Target, a cyclophilin TM1367-like domain-containing protein from Spirochaeta thermophila: MKVRLVIDEEVFEAELFDTPLGRAIAALLPVEGRGAFWGSEIYFPIALRRSLERPQELVQPGDLAYWPGGPSFCIFWGPTPISGPGEIRPASEVEVFGRITSDLAGFDRVKRPVVRVERVE

Starting nanobody: QVQLVESGGGLVQAGDSLRLACAASGITFSRVIMGWFRQAPGKEREYIARISFGGSFAYYADSVKGRYTISRDNAKNTAYLQMNSLKPEDTANYYCAAKRVTHPYDDLDDFDYWGQGTQVTVSS

Computed backbone of the complex, before any changes:
């Protein structure tokens, strides 16, 4: 499923995976919130309570992931405060449910962690 | 026992550069966030820089952004602060600090271990 992320004044194209989690997230759209930065990550609250089916300790640039502890919608574009060399390490285990498909350079212009996620028709 | 020992301070002239080092022992260095703080006489301690476990993400206070560079060498258990274009107002006691991250999204401004400091004096 194709989605659009509007973060501060920047627009990103992304795709949600056809997984049980990806479909659960898609069913909630549109979502919006004010989150927080944590290194090259923004995370914001989402009204979804689920166990992880495929937990991961590492993610890739542009990954969209779910953290059950918030619960949070997490957006990664680079290293976090606890990332080792050459890796992106979430604050705790997450499950990736999508990925940004457009250029990540727009994150250099994001100043406020205000997020809206919507389906693309 | 965790020890952080700063070195490289001294007296310099305005416009000079100086590199501070912070040698760490008694801790798993690759698993701590390292930071630098400074305190001028009669002023509160100022948080000036922080670097991620692997060295790939850094934060800087506005007062030093563009002039200071934090780095780390995990093989040598050492963090560094390169200070360029020094000004008299940079005169302070400089402290390194280390933080273990024990909870998801821990507060990154609350450090657990501190060095004793190294004095930097910048004359005009």
């Amino acid at each position: 499923m194709k989605v659009r992320l509007v973060i501060d004044e920047e627009v990103f194209e992304a795709e949600l995976f056809d997984t049980p989690l990806g479909r659960a997230i898609a069913a909630l759209l549109p979502v919006e919130g004010r989150g927080a930065f944590w290194g090259s990550e923004i995370y914001f609250p989402i009204a979804l309570r689920r166990s992880l089916e495929r937990p991961q300790e590492l993610v890739q640039p542009g990954d969209l992931a779910y953290w059950p502890g918030g619960p949070s919608f997490c957006i990664f574009w680079g290293p976090t405060p606890i990332s080792g060399p050459g890796e992106i390490r979430p604050a705790s285990e997450v499950e990736v449910f999508g990925r940004i498909t457009s250029d990540l350079a727009g994150f250099d212009r994001v100043k406020r962690p205000v997020v809206r996620v919507e389906r693309v028709e | 026992q965790v020890q952080l020992v700063e070195s490289g301070g001294g007296l310099v002239q305005a416009g000079d550069s100086l590199r501070l080092a912070c040698a760490a022992s008694g801790i798993t260095f690759s698993r701590v966030i390292m930071g630098w703080f400074r305190q001028a006489p009669g002023k509160e301690r100022e948080y000036i820089a922080r670097i991620s476990f692997g060295g790939s993400f850094a934060y800087y206070a506005d007062s030093v952004k563009g002039r200071y560079t934090i780095s780390r060498d995990n093989a040598k258990n050492t963090a560094y602060l390169q200070m360029n274009s020094l000004k008299p107002e940079d005169t302070a006691n400089y402290y390194c600090a280390a933080k273990r991250v024990t909870h998801p999204y821990d507060d990154l401004d609350d450090f657990d271990y501190w060095g004793q400091g190294t004095q930097v004096t910048v004359s005009s």

The target's site combines strand residues E41, Y43, W67 and C74 with loop residues W38 to S40, P79 to P85, A91 and S92. The nanobody's CDR2 lies along the target's P79 to S83, while its CDR3 reaches the aromatic residues. Numbering is sequential along each chain, with no antibody scheme.

All structures and outcomes here are computed, and none has been tested by experiment. Each step makes one mutation in the template, the best nanobody so far.

## Step 1: I33V

What happens when I33 in CDR1 is shortened to valine? I33V is predicted to bind worse. Isoleucine only grazes the target's P81, whereas valine rests against it, so the contacts do not explain the loss. The template keeps I33.

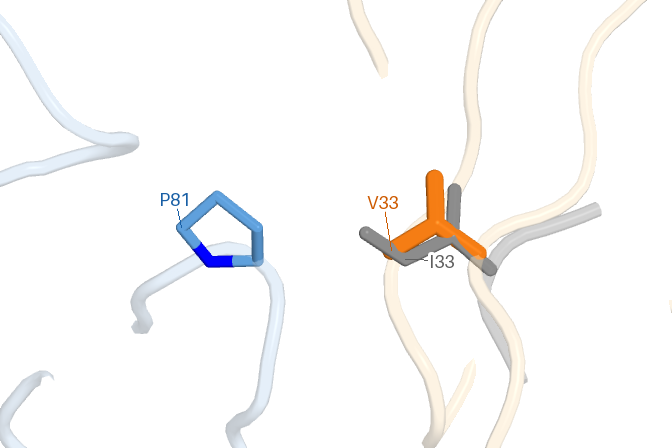
I33V beside the target's P81, with the old side chain gray, the new one orange and target residues blue. These views use one predicted model apiece and draw its polar contacts as dashes; the text goes by what most predictions agree on, which may be fewer bonds.

## Step 2: F53H

Can histidine stand in for F53 in CDR2? F53H is predicted to destabilize the complex greatly, and no reliable pose emerges. F53 lies against the target's I82 and forms a backbone hydrogen bond with P81. A smaller, more polar ring probably covers that hydrophobic neighbor poorly.

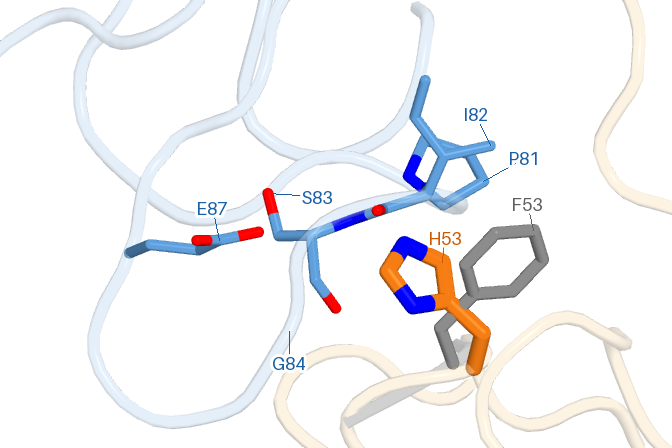
F53H laid onto the template's pose, near the target's P81, I82 and S83.

## Step 3: G54A

What does a methyl group do at CDR2 position 54? G54A is predicted to stabilize the complex and joins the template. Glycine's backbone hydrogen bond to the target's S83 disappears, but alanine meets G84, and the binder's F57 gains contact with the target's T80. Alanine may add packing while stiffening the loop.

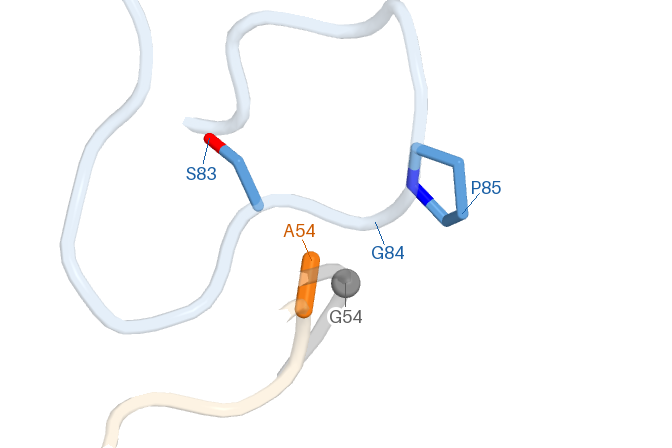
G54A with the target's S83, G84 and P85.

## Step 4: Y105P

How does proline fare in place of Y105 in CDR3? With Y105P, predicted binding is far worse and the pose is uncertain. Tyrosine nestles among the target's W38, E41, Y43, W67 and A91 and hydrogen-bonds to E41. Proline has neither the aromatic ring nor the hydroxyl, and it also constrains the backbone.

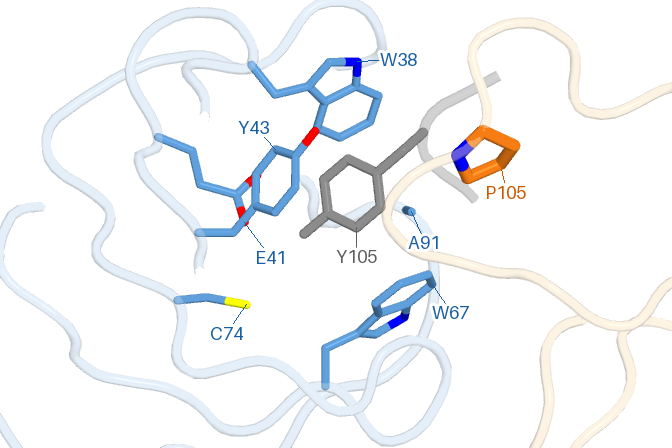
Y105P among the target's W38, E41, Y43 and W67.

## Step 5: S56K

What if S56 in CDR2 becomes lysine? S56K is predicted to bind far worse, with no trustworthy placement on the target. In this template serine merely brushes the target's P79, which explains little. A long, charged side chain may be hard to accommodate in this part of the loop.

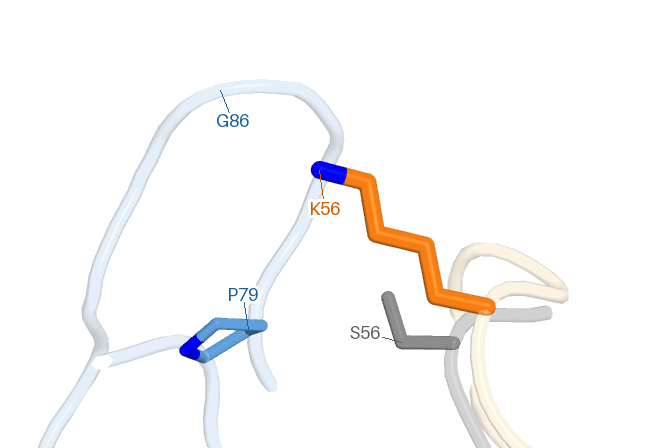
S56K laid onto the template's pose, near the target's P79 and G86.

## Step 6: S52N

What comes of replacing S52 in CDR2 with asparagine? S52N is predicted to bind better and is carried forward. Like serine, asparagine touches the target's P81, but it adds a hydrogen bond to the T80 backbone, plausibly through its longer reach. The binder's L108 also picks up the target's W38, while F57 lets go of the target's P79 and T80.

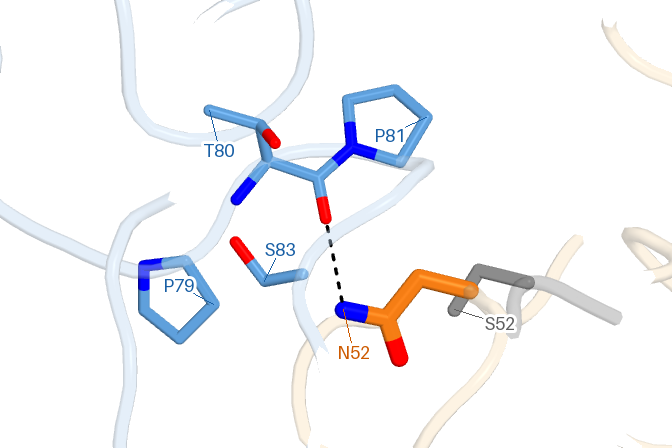
S52N with the target's P79, T80, P81 and S83.

## Step 7: S56A

How does the complex respond to removing the S56 hydroxyl? S56A is predicted to destabilize it sharply. Both residues lie against the target's P79, although the binder's L108 loses the target's W38. The local contacts do not account for so large a drop. Since lysine also fared badly, a small polar residue may help shape CDR2.

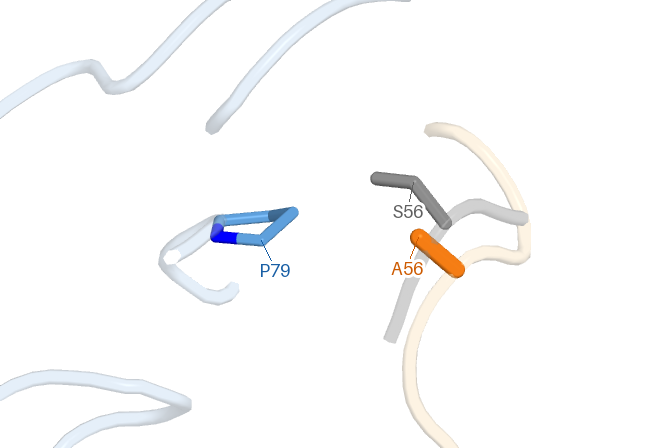
S56A beside the target's P79.

## Step 8: N52Y

What does an aromatic ring do at position 52? N52Y is predicted to bind much worse. Tyrosine spreads over the target's G39, T80 and P81 but gives up the hydrogen bond to T80. The binder's F57, P104 and L108 lose the target's G39, S92 and W38, respectively, suggesting that the bulk shifts the whole interface.

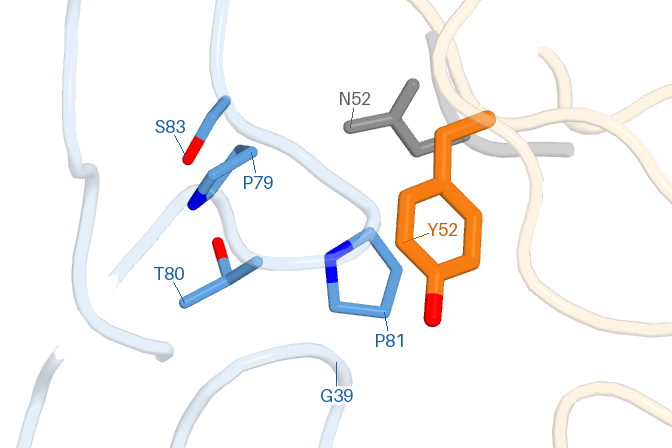
N52Y with the target's G39, T80 and P81.

## Step 9: F53T

Can threonine take over from F53? F53T is predicted to bind far worse, and its pose is unresolved. Threonine could in principle keep the backbone bond to the target's P81, but it offers I82 much less surface. Together with histidine, this points to a need for a large nonpolar side chain.

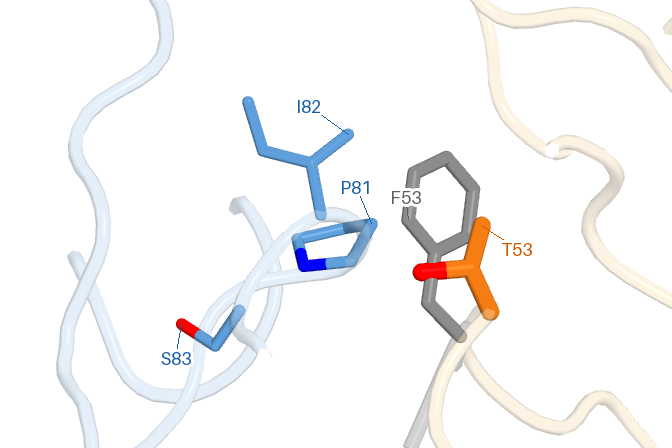
F53T with the target's P81, I82 and S83.

## Step 10: F57E

What follows when F57 in CDR2 becomes glutamate? F57E is predicted to stabilize the complex, so it enters the template. Phenylalanine touches only the target's G39, while glutamate reaches P79 as well, and the binder's A54 regains the backbone hydrogen bond to the target's S83. No salt bridge appears, so the flexible side chain may simply let CDR2 settle better.

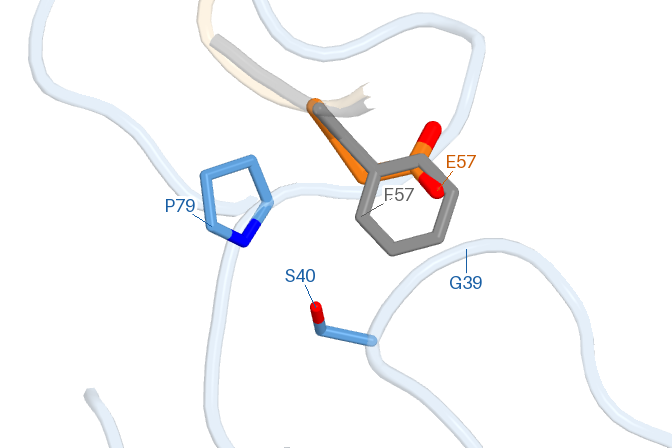
F57E with the target's G39, S40 and P79.

## Step 11: N52D

Is aspartate interchangeable with N52? N52D is predicted to destabilize the complex strongly. Aspartate stays against the target's P81 but loses the bond to the T80 backbone, probably because it cannot donate a hydrogen to a carbonyl. The binder's A54 loses its bond to the target's S83, and E57 trades contact with the target's P79 for a hydrogen bond to S40.

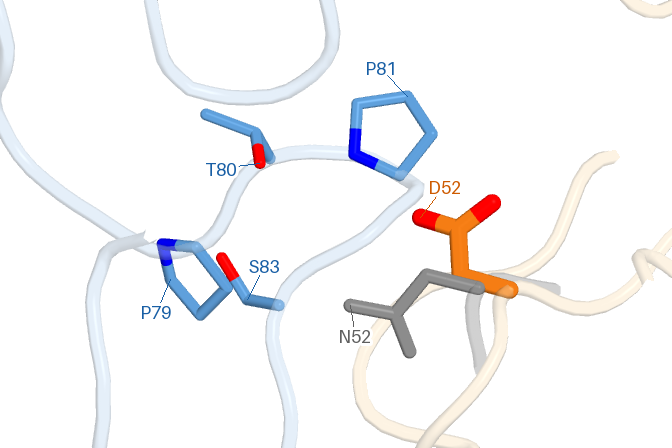
N52D with the target's P79, T80, P81 and S83.

## Step 12: I33T

What does a polar residue do at position 33? Binding is predicted to be far worse with I33T, which yields no dependable pose. In this template isoleucine sits against the target's P81. Valine's plain loss and threonine's large one suggest that both length and nonpolar character matter here.

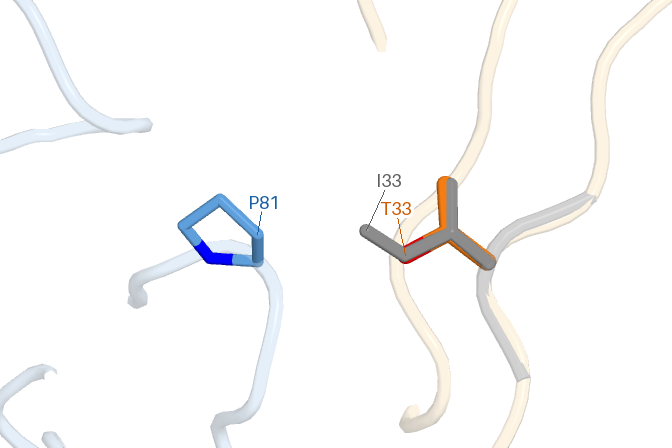
I33T laid onto the template's pose, beside the target's P81.

## Step 13: E57L

How does leucine compare with E57? E57L is predicted to bind worse. Leucine keeps the target's G39 and P79 and extends to T80 and P81, but the binder's I33 loses its hold on that same P81. Glutamate has now outperformed both phenylalanine and leucine, so this position seems to prefer a polar side chain to broader hydrophobic contact.

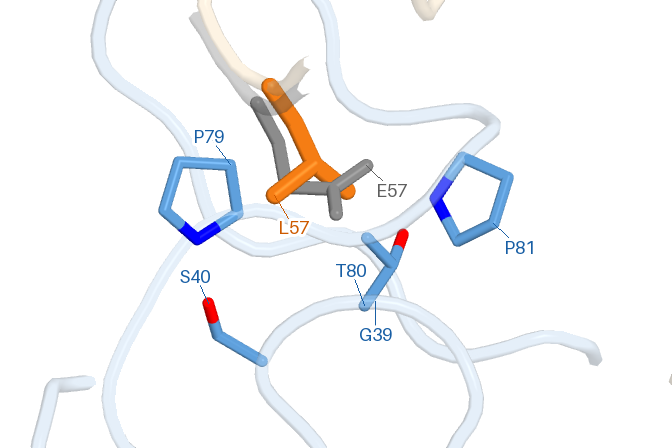
E57L with the target's G39, P79, T80 and P81.

## Step 14: A54Q

What happens when A54 grows into glutamine? A54Q is predicted to destabilize the complex severely, leaving the binder's position in doubt. Alanine fits against the target's G84 and P85 while its backbone bonds to S83. Such a close approach probably leaves room for a methyl group and little more.

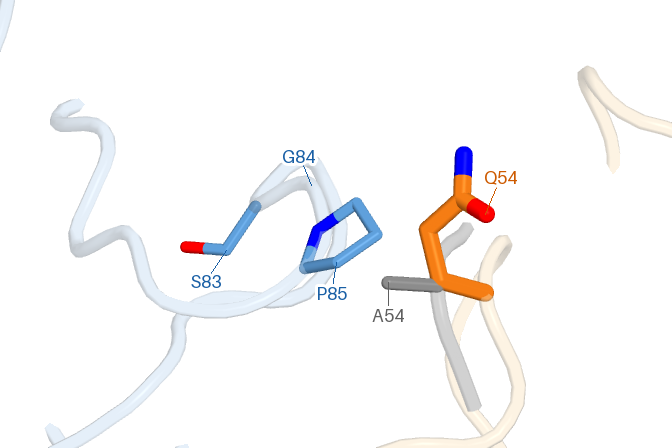
A54Q with the target's S83, G84 and P85.

## Step 15: L108W

What is the effect of tryptophan at CDR3 position 108? L108W is predicted to bind much worse, and no convincing pose is found. Leucine bridges the target's W38 and P81, nonpolar residues from separate loops. The rigid double ring is likely too large for that space.

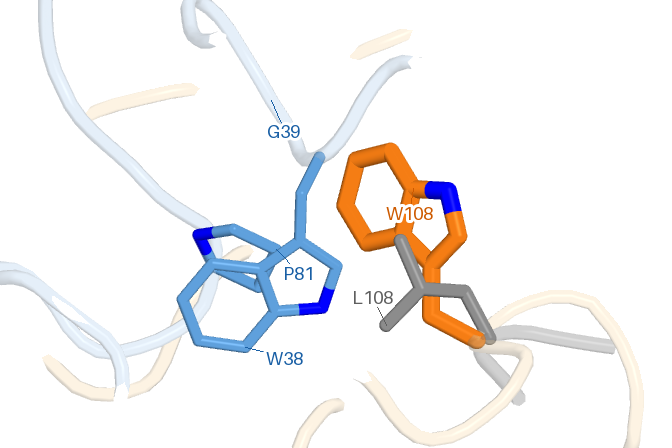
L108W with the target's W38, G39 and P81.

## Step 16: Y105L

Can leucine fill the place of Y105? Predicted binding is far worse for Y105L, again without a reliable pose. Leucine is hydrophobic, but it lacks a flat ring to set against the target's W38, Y43 and W67, and it cannot hydrogen-bond to E41. Either loss could be responsible.

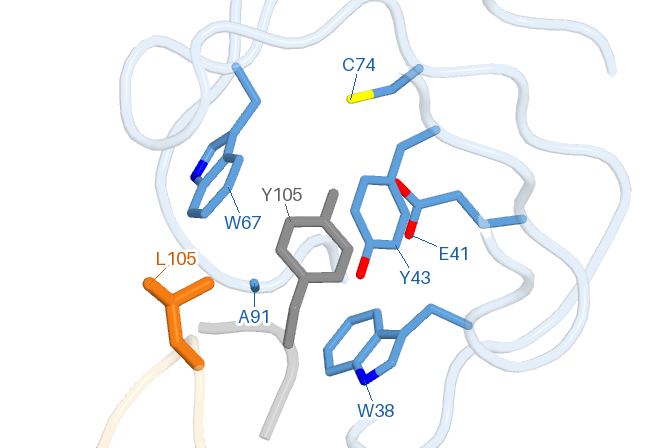
Y105L among the target's W38, E41, Y43 and W67.

## Step 17: Y105F

What if Y105 keeps its ring and loses only its hydroxyl? Y105F, too, is predicted to destabilize the complex greatly, and its placement is uncertain. This isolates the hydroxyl and suggests that the hydrogen bond to the target's E41 is crucial. Proline, leucine and phenylalanine all lack that group.

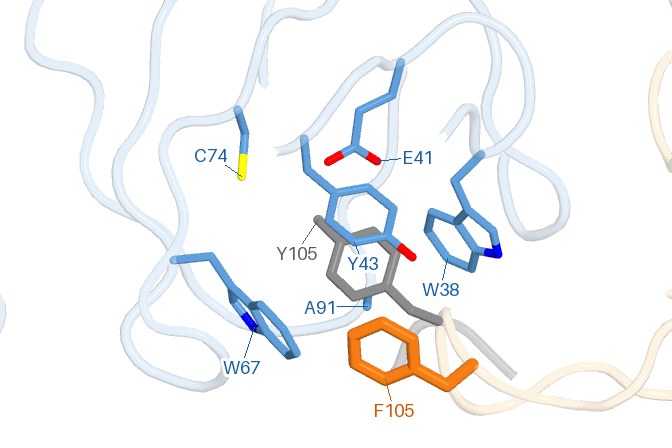
Y105F among the target's W38, E41, Y43 and W67.

## The resulting design

The best design carries G54A, S52N and F57E, all in CDR2. It is predicted to bind far better than the starting nanobody, with a confidently modelled interface.

Its sequence: QVQLVESGGGLVQAGDSLRLACAASGITFSRVIMGWFRQAPGKEREYIARINFAGSEAYYADSVKGRYTISRDNAKNTAYLQMNSLKPEDTANYYCAAKRVTHPYDDLDDFDYWGQGTQVTVSS

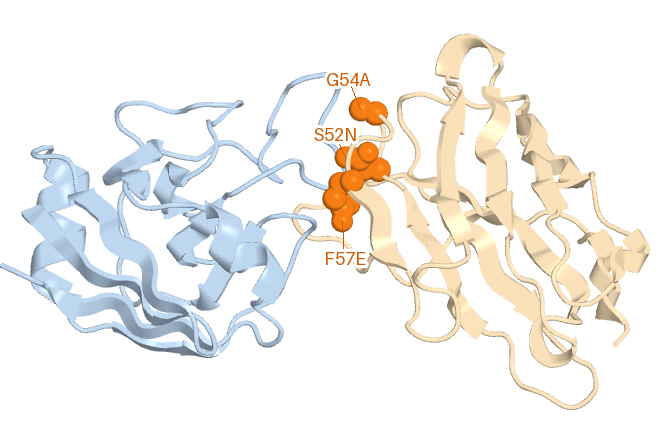
The whole final complex, with the target pale blue, the binder pale orange and the side chains that differ from the start as orange spheres.

## What this target wants

In CDR3, the predictions favor tyrosine at 105, with its ring among the target's aromatic residues and its hydroxyl on E41, and leucine at 108 between the target's W38 and P81. Other binder residues contribute contacts but were never varied: V101 meets the target's I82, P104 meets W67, A91 and S92, and the backbone of D106 bonds to W38.

Along the target's P79 to P85 loop, the predictions favor close fit and backbone hydrogen bonds. On the binder, that means isoleucine at 33, a compact hydrogen-bond donor such as asparagine at 52, phenylalanine at 53, alanine at 54, serine at 56, and glutamate over hydrophobic residues at 57.

They disfavor added bulk at binder positions 52, 54, 56 and 108, a negative charge at 52, smaller or more polar residues at 33 and 53, and loss of the hydroxyl at 56 or 105. Touching more of the target is not enough: tyrosine at 52 and leucine at 57 both do so, yet each costs contacts elsewhere and is predicted to bind worse.